# Mutating an antibody Fv against a Burkholderiales cupin

Target, a cupin from Burkholderiales: MDIEAFKRKLIADGYLEIVEKTIEPNHVIDLHSHPYDVRALVLAGSATIACSGEAPRVYQAGDILEVEAGREHTEHYGPDGYSFLVGRRHRG

Starting Fv: VH: EVQLVESGGGLVKPGGSLKLSCAASGFTFSKYKLSWVRQSPEKRLEWVAEVSALLGLTYYPDTLTGRFTISRDNAKNTLYLEMTSLRSEDTAMYYCASEKNGREYWGQGTLVTVSA VL: DIVMTQSPSSLAVSVGEKVTMSCRSSQSLLDDDDRRLDLAWFQQKPGQSPKMLIYWASKRHSGVPDRFTGSGSGTDFTLTISSVQAEDLAVYYCKQDVLGPTFGGGTKLEIK

Here is the predicted structure of the unmutated complex.
């Protein structure tokens, strides 16, 4: 994946808060939502993300995750943790 | 044993430049987010720069953008801070810090004094 | 920037006494990515660099004695030392890292 192309697309689509993050191994986040749109490129490790009303999906390096503002979801992070480049788009 | 050792501090005149180094050992350097934090003579702590672990993305407070440059050399396990256009208010102890999964380790610091 | 306010600015206690100090943030420190409170406590003894005591508001860093307890949520956080020892003489700083790290002004703990 071309990281610079991904960043340019985030900016073009209004995801202006861009940061690299890492989640510790085996972390679990119960059902929650956030008030902004998220688009993330997985850099390393894995996560299982389940949005309400959908089957869980496994995300690993190279995959792109999108979760819209207000969408409830759970997150289960793999044994090697999870590193990602995330863009946040705030609704105004 | 985690170790971070800063060097390169010293006395410089206003308008001058200085490059700080931080040699790291005891952890997988490339897996850690790295930063510089300074402490003024009044003991106020201020974040100066940060570089991400995997992509090497750099971040600065708005007030310091353009004067300071953080970089990392993963092959040498070394973090750098290049400072230009130094002012008297940049006088501080400069600390190198590493972070992974919430846990941080700090070095002993290197003193930068900016004085006419 | 998130403003971090610490109180008191200083205090003096005797060995064995309980100490509580406060850190307040101008906005919530809940990190939306990992849902952890991104609040840390640091101890800086005279002549030394700061050392992390507590991360994620309540987790002790390795080697930190059980007498140090971090607590709080939202915008209000507390560091408690259950029975102060002579070696606890230091300045204590809180720090957030939700939006570019910022530090409180410190609480100076003196031993009578």
């Amino acid at each position: 994946m071309d990281i610079e192309a991904f960043k340019r697309k985030l900016i073009a689509d209004g995801y202006l808060e861009i940061v690299e993050k890492t989640i510790e191994p085996n972390h679990v986040i119960d059902l929650h939502s956030h008030p902004y749109d998220v688009r993330a490129l997985v850099l390393a490790g894995s996560a299982t993300i389940a949005c309400s009303g959908e089957a869980p999906r496994v995300y690993q390096a190279g995959d792109i995750l999108e979760v819209e503002a207000g969408r409830e979801h759970t997150e289960h992070y793999g044994p090697d943790g999870y590193s990602f480049l995330v863009g946040r788009r705030h609704r105004g | 044993e985690v170790q971070l050792v800063e060097s390169g501090g010293g006395l410089v005149k206003p308008g001058g430049s200085l490059k700080l180094s931080c040699a790291a050992s005891g952890f997988t350097f490339s897996k850690y987010k790295l930063s510089w934090v300074r402490q003024s003579p009044e003991k106020r702590l201020e974040w100066v720069a940060e570089v991400s672990a995997l992509l090497g993305l750099t971040y600065y407070p708005d007030t310091l953008t353009g004067r300071f440059t953080i970089s990392r050399d993963n092959a040498k396990n070394t973090l750098y801070l290049e400072m230009t256009s130094l002012r008297s208010e940049d006088t501080a102890m400069y600390y190198c810090a590493s972070e992974k999964n919430g846990r941080e380790y700090w070095g002993q610091g290197t003193l930068v004094t900016v004085s006419a | 920037d998130i403003v971090m306010t610490q109180s008191p600015s200083s205090l003096a206690v005797s060995v064995g006494e309980k100490v509580t100090m406060s850190c307040r943030s101008s906005q919530s420190l809940l990190d939306d990515d990992d849902r952890r409170l991104d609040l840390a406590w640091f101890q800086q003894k005279p002549g030394q660099s700061p050392k992390m005591l507590i991360y994620w508001a309540s987790k002790r860093h390795s080697g930190v004695p059980d007498r140090f307890t971090g607590s709080g949520s939202g915008t209000d956080f507390t560091l408690t030392i259950s029975s102060v020892q002579a070696e606890d003489l230091a300045v204590y700083y809180c720090k957030q890292d939700v939006l570019g790290p910022t530090f409180g002004g410190g609480t100076k703990l003196e031993i009578k």

The site centers on the target strand around E20 and K21. Heavy CDR-H2 meets target E20 and a hydrophobic patch of I3, L43 and L85. The acidic light CDR-L1 faces target K21 and R88, and both chains reach target E24. Numbering is sequential along each chain. All structures and binding outcomes here are computed, not measured.

## Heavy L54I, light D31E and D33N

Heavy L54 touches target L43. Light D31 and D33 form salt bridges with target K21, and D33 also with R88. The predicted binding verdict is neutral, so the baseline stays. The first two replacements keep their contacts. Light N33 loses its bridges, but light D32 picks up target R88, perhaps compensating.

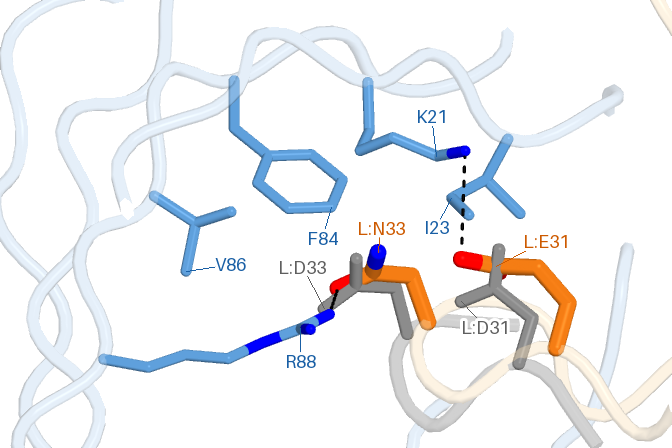
Light D33N and D31E near target K21 and R88, with old side chains gray, new ones orange and target residues blue. Dashes in these pictures mark polar contacts in a single prediction; the text counts only contacts that most of the models share.

## Heavy A53R, light D31W, W56R and L99P

Heavy A53 hydrogen-bonds through its backbone to target E20. Light D31 pairs with target K21, light W56 leans on target E24, and light L99 has no steady partner. The mutant's modelled grip is far looser. Light R56 pairs with target E24, but heavy R53 trades target E20 for T22, and light W31 leaves target K21 for P35 and Y36. Disturbing both loops probably outweighs the gains.

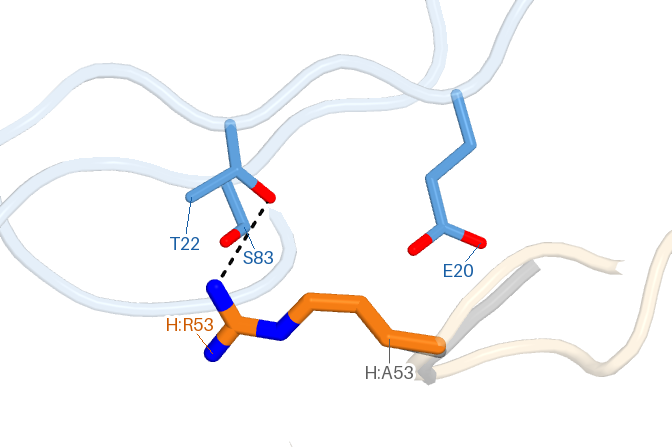
Heavy A53R beside target E20, T22 and S83.

## Light D33E

Light D33 bridges target K21 and R88 and rests against F84. I'd call this mutation a predicted winner, and it becomes the baseline. Glutamate keeps both bridges and hydrogen-bonds to target Y36, which light D32 stops doing. Its extra methylene plausibly helps it reach all three partners.

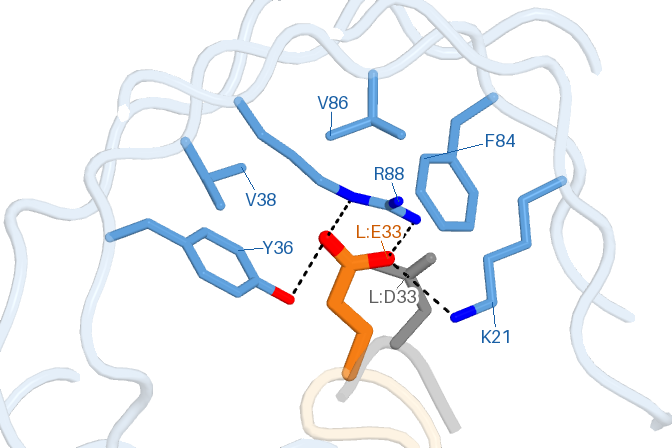
Light D33E among target K21, Y36 and R88.

## Heavy L57I, light D31E and L99D

Heavy L57 grazes target K7, E20 and L85, light D31 pairs with target K21, and light L99 brushes target E17. There is reason to expect weaker binding from this mutant. Light E31 adds a bridge to target R88, but light D32 and D34 lose contact with target P35 and I23, respectively. Light D99 finds no partner and may be repelled by target E17.

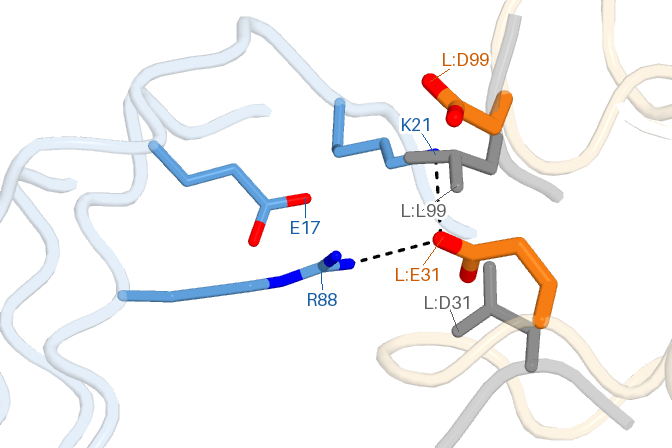
Light D31E and L99D with target E17, K21 and R88.

## Heavy K33V, S52T, A53P and N101Y

Heavy K33 has no steady contact, heavy S52 and A53 hydrogen-bond to target E20, and heavy N101 touches only target E24. Binding-wise, the mutant is predicted to improve, and all four mutations carry forward. Heavy T52 keeps its hydrogen bond, P53 loses its own, and Y101 lies across target T22 through P25. That broad aromatic contact is my best explanation, though it isn't isolated.

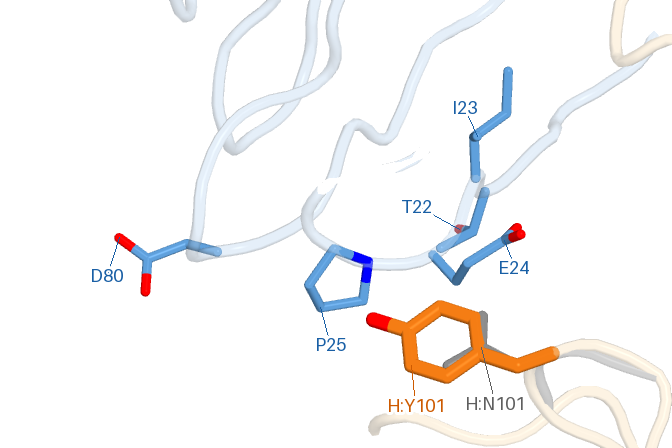
Heavy N101Y alongside target T22, I23, E24 and P25.

## Light V98L

Light V98, in CDR-L3, has no steady target contact. The mutation likely leaves complex formation unaffected, and the baseline stands. Leucine also finds no partner, which probably explains the indifference.

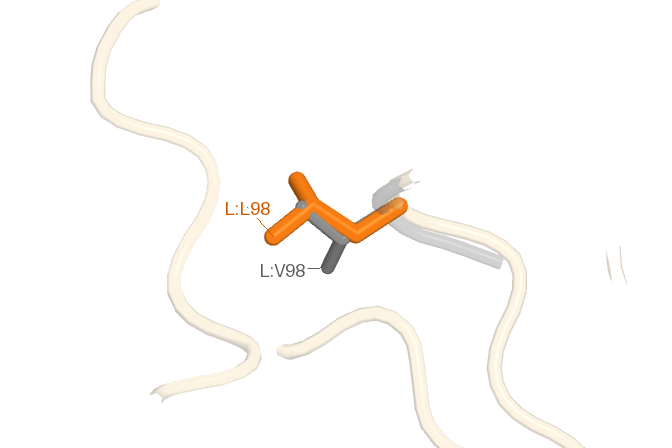
Light V98L, with no target residue close enough to draw.

## Heavy V33K, light E33D, D34S and R36H

Heavy V33 has no partner. Light E33 engages target K21, Y36 and R88; light D34 meets target K21, I23 and H27; light R36 pairs with target E24. The computed verdict is neutral, and nothing is adopted. Light D33 loses target Y36, S34 keeps only a backbone bond to target H27, and H36 hydrogen-bonds to target E24. A new bridge from light D32 to target R88 may offset the losses.

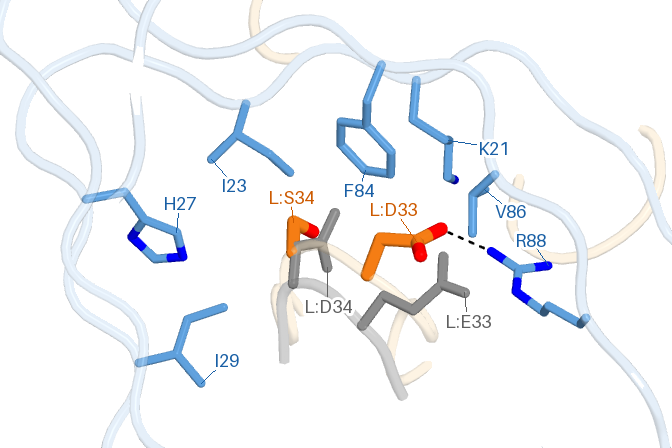
Light E33D and D34S near target K21, H27 and R88.

## Heavy L54V, G56N and Y101E

Heavy L54 contacts target E20 and L43, heavy G56 skims target E20, and heavy Y101 covers target T22 through P25. The predicted grip is looser than the baseline's. Heavy V54 and N56 preserve their contacts, while E101 touches only target E24. I suspect the lost ring and the meeting of two acids.

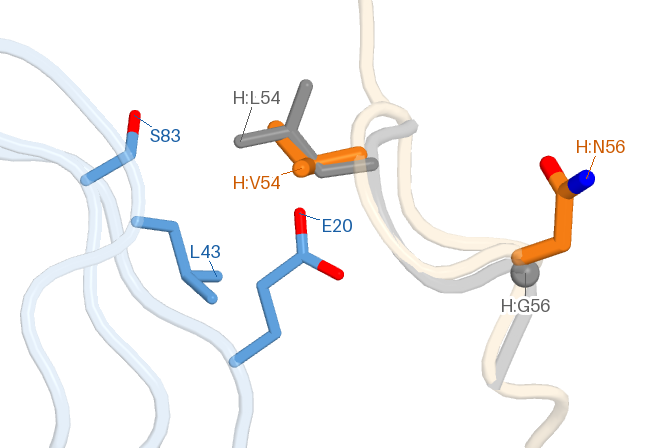
Heavy L54V and G56N near target E20 and L43.

## Heavy L55I, light R35N and R36Y

Heavy L55 nestles against target I3, E20, L43 and L85. Light R35 touches target I29 and H32, and light R36 bridges to target E24. I'd call these neutral for predicted binding, so the baseline holds. Light N35 keeps target I29, and light Y36 hydrogen-bonds to target E24. Heavy I55 retains every partner, suggesting that the patch accepts either aliphatic shape.

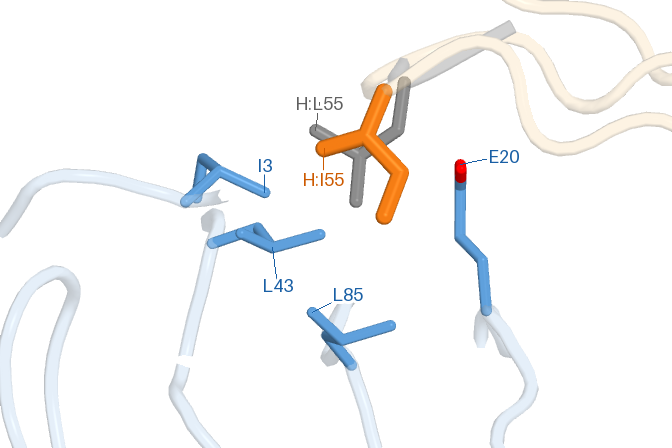
Heavy L55I against target I3, E20, L43 and L85.

## Heavy P53Y and Y101K, light D32L and D34F

Heavy P53 grazes target E20, and heavy Y101 spans target T22 through P25. Light D32 contacts target P35 and Y36, and light D34 pairs with target K21. We should expect much weaker binding. The mutant cannot be placed reliably, so contacts offer no explanation, though removing the tyrosine and two acids is plausibly costly.

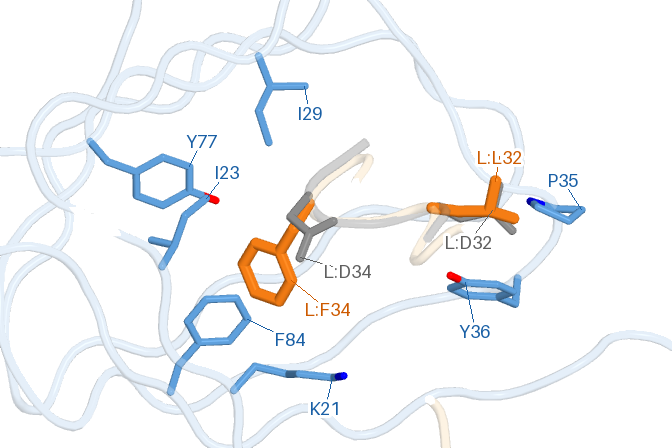
Light D34F and D32L with target K21, I23, P35 and Y36.

## Light R36H

Light R36 forms a salt bridge with target E24 and a hydrogen bond with H27. Binding-wise, the prediction is essentially unchanged, as is the baseline. Histidine gives up target H27 but hydrogen-bonds to E24, so a full positive charge seems unnecessary here.

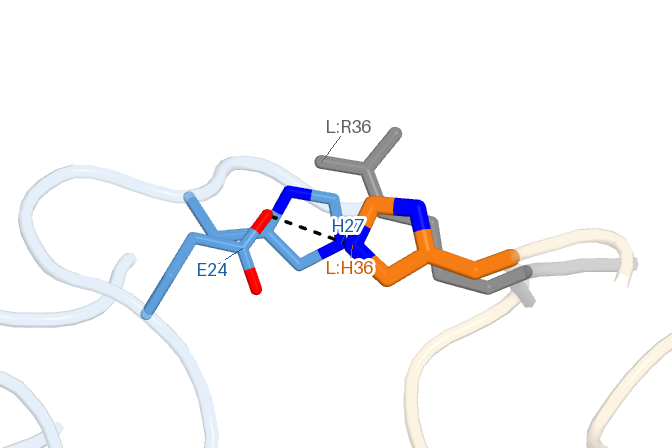
Light R36H beside target E24 and H27.

## Heavy T52H, L55K and Y101N

Heavy T52 hydrogen-bonds to target E20, heavy L55 occupies the hydrophobic patch, and heavy Y101 covers target T22 through P25. These mutations likely disfavor complex formation strongly. No trustworthy arrangement emerges to inspect, but lysine in a greasy site and the missing ring are reasonable suspects.

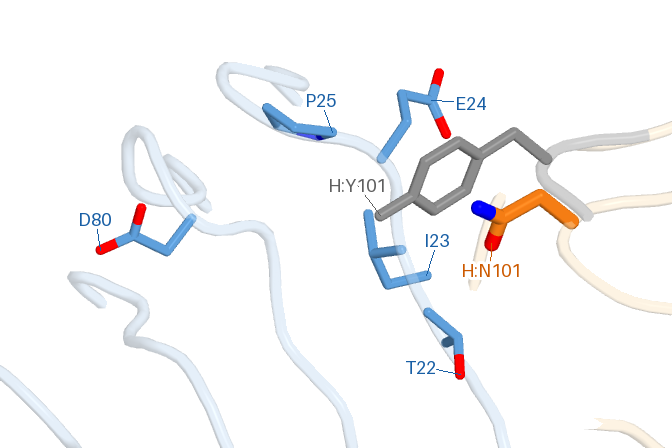
Heavy Y101N with target T22, I23, E24 and P25.

## Heavy L55R and L57Y, light R35Q

Heavy L55 sits in the patch, heavy L57 skims target K7, E20 and L85, and light R35 touches target I29 and H32. The predicted verdict is strongly unfavorable. Light Q35 keeps its partners and heavy Y57 settles against target K7 and L85. However, heavy R55 loses target L43 and L85, and heavy Y59 loses its hydrogen bond to the target I18 backbone. Charge probably suits this patch poorly.

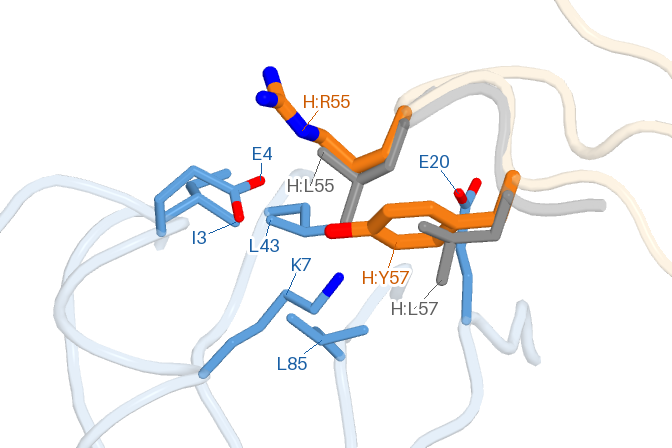
Heavy L55R and L57Y near target I3, K7, L43 and L85.

## Light P101V

Light P101 has no lasting contact with the target. The modelled grip is about as tight as before, and the baseline remains. Valine makes no steady contact either, so this CDR-L3 position probably contributes little.

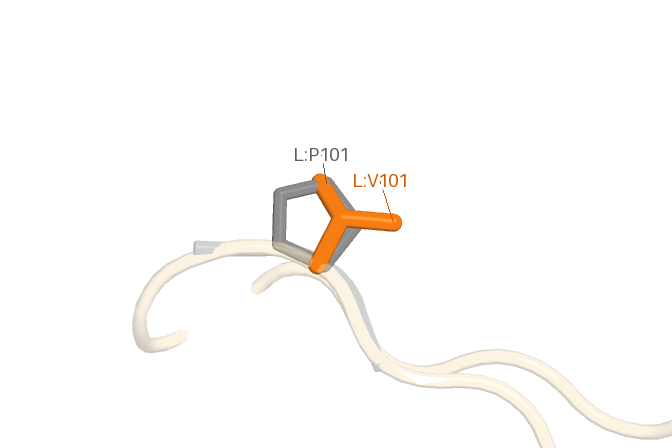
Light P101V, with no target residue within drawing range.

## Heavy L57K

Heavy L57 only brushes target K7, E20 and L85. I'd call lysine a predicted loser, by a wide margin. It puts a positive charge close to target K7, and repulsion is the likely cause. Even a marginal position can matter this much.

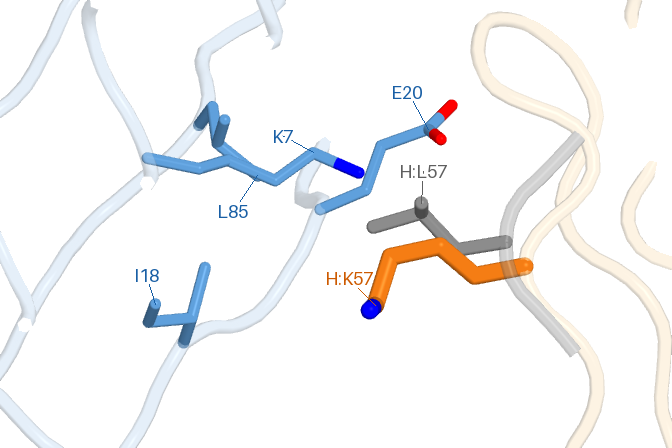
Heavy L57K near target K7, E20 and L85.

## Heavy K100R, light R36H and V98L

Heavy K100 and light V98 lack steady contacts, while light R36 engages target E24 and H27. There is reason to expect stronger binding, and this mutant becomes the baseline. Light H36 hydrogen-bonds to target E24, light L98 stays uninvolved, and heavy R100 just reaches target T22. Both light mutations are neutral alone, which points to heavy K100R or the combination; so faint a contact doesn't explain the gain.

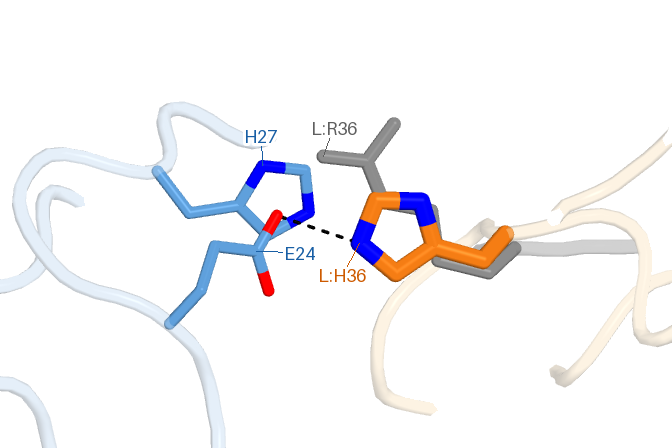
Light R36H next to target E24 and H27.

## Light E33D, D34S, R35G and H36Y

Light E33 engages target K21, Y36 and R88, and light D34 pairs with target K21. Light R35 touches target I29 and H32, and light H36 bonds to target E24. Binding-wise, the mutant is predicted to be impaired. Light D33 keeps its bridges, but S34 loses target K21, G35 loses most contact, and Y36 leaves target E24 for H27. Similar changes at light 33, 34 and 36 are tolerated in earlier mutants, so I suspect the glycine or the accumulated losses.

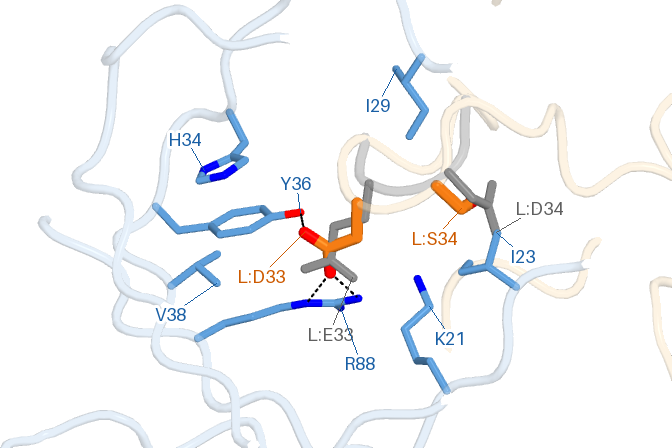
Light E33D and D34S near target K21, Y36 and R88.

## Heavy T52F and R100M, light W56R

Heavy T52 hydrogen-bonds to target E20, heavy R100 grazes target T22, and light W56 rests on target E24. These mutations likely disfavor complex formation heavily. Heavy F52 cannot make the hydrogen bond, heavy M100 has no steady partner, and heavy L55 loses packing against target E20. Disruption around E20 may be responsible, though light R56, despite bridging to target E24, now appears in two very poor mutants.

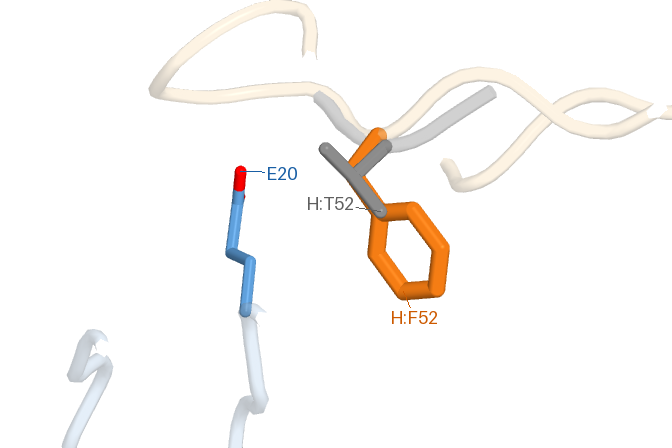
Heavy T52F beside target E20.

## The final design

The best design combines heavy K33V, S52T, A53P, K100R and N101Y with light D33E, R36H and V98L. It is predicted to bind far better than the starting Fv, with a confidently modelled interface.

Final Fv: VH: EVQLVESGGGLVKPGGSLKLSCAASGFTFSKYVLSWVRQSPEKRLEWVAEVTPLLGLTYYPDTLTGRFTISRDNAKNTLYLEMTSLRSEDTAMYYCASERYGREYWGQGTLVTVSA VL: DIVMTQSPSSLAVSVGEKVTMSCRSSQSLLDDEDRHLDLAWFQQKPGQSPKMLIYWASKRHSGVPDRFTGSGSGTDFTLTISSVQAEDLAVYYCKQDLLGPTFGGGTKLEIK

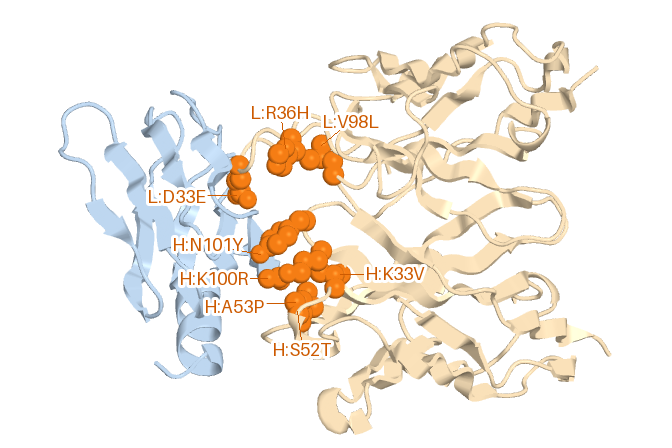
The final complex, with the target pale blue, the binder pale orange and side chains that differ from the start as orange spheres.

## What this target wants

On the heavy chain, the predictions favor a small hydroxyl side chain at 52 for target E20, and aliphatic residues at 54 and 55 for the patch formed by target I3, L43 and L85. They also favor tyrosine at heavy 101 across target T22 through P25, and possibly arginine at heavy 100.

On the light chain, they favor acids at 31, 33 and 34 facing target K21 and R88. Glutamate at light 33 is the one gain shown in isolation, although aspartate is tolerated in one combination. Light 36 accepts several hydrogen-bonding partners for target E24, while light 98 and 101 seem permissive.

The clearest thing to avoid is lysine at heavy 57, beside target K7. Positive charge at heavy 55, bulky rings at heavy 52, arginine at light 56 and loss of the heavy 101 tyrosine also accompany poorer predictions, though only alongside other mutations.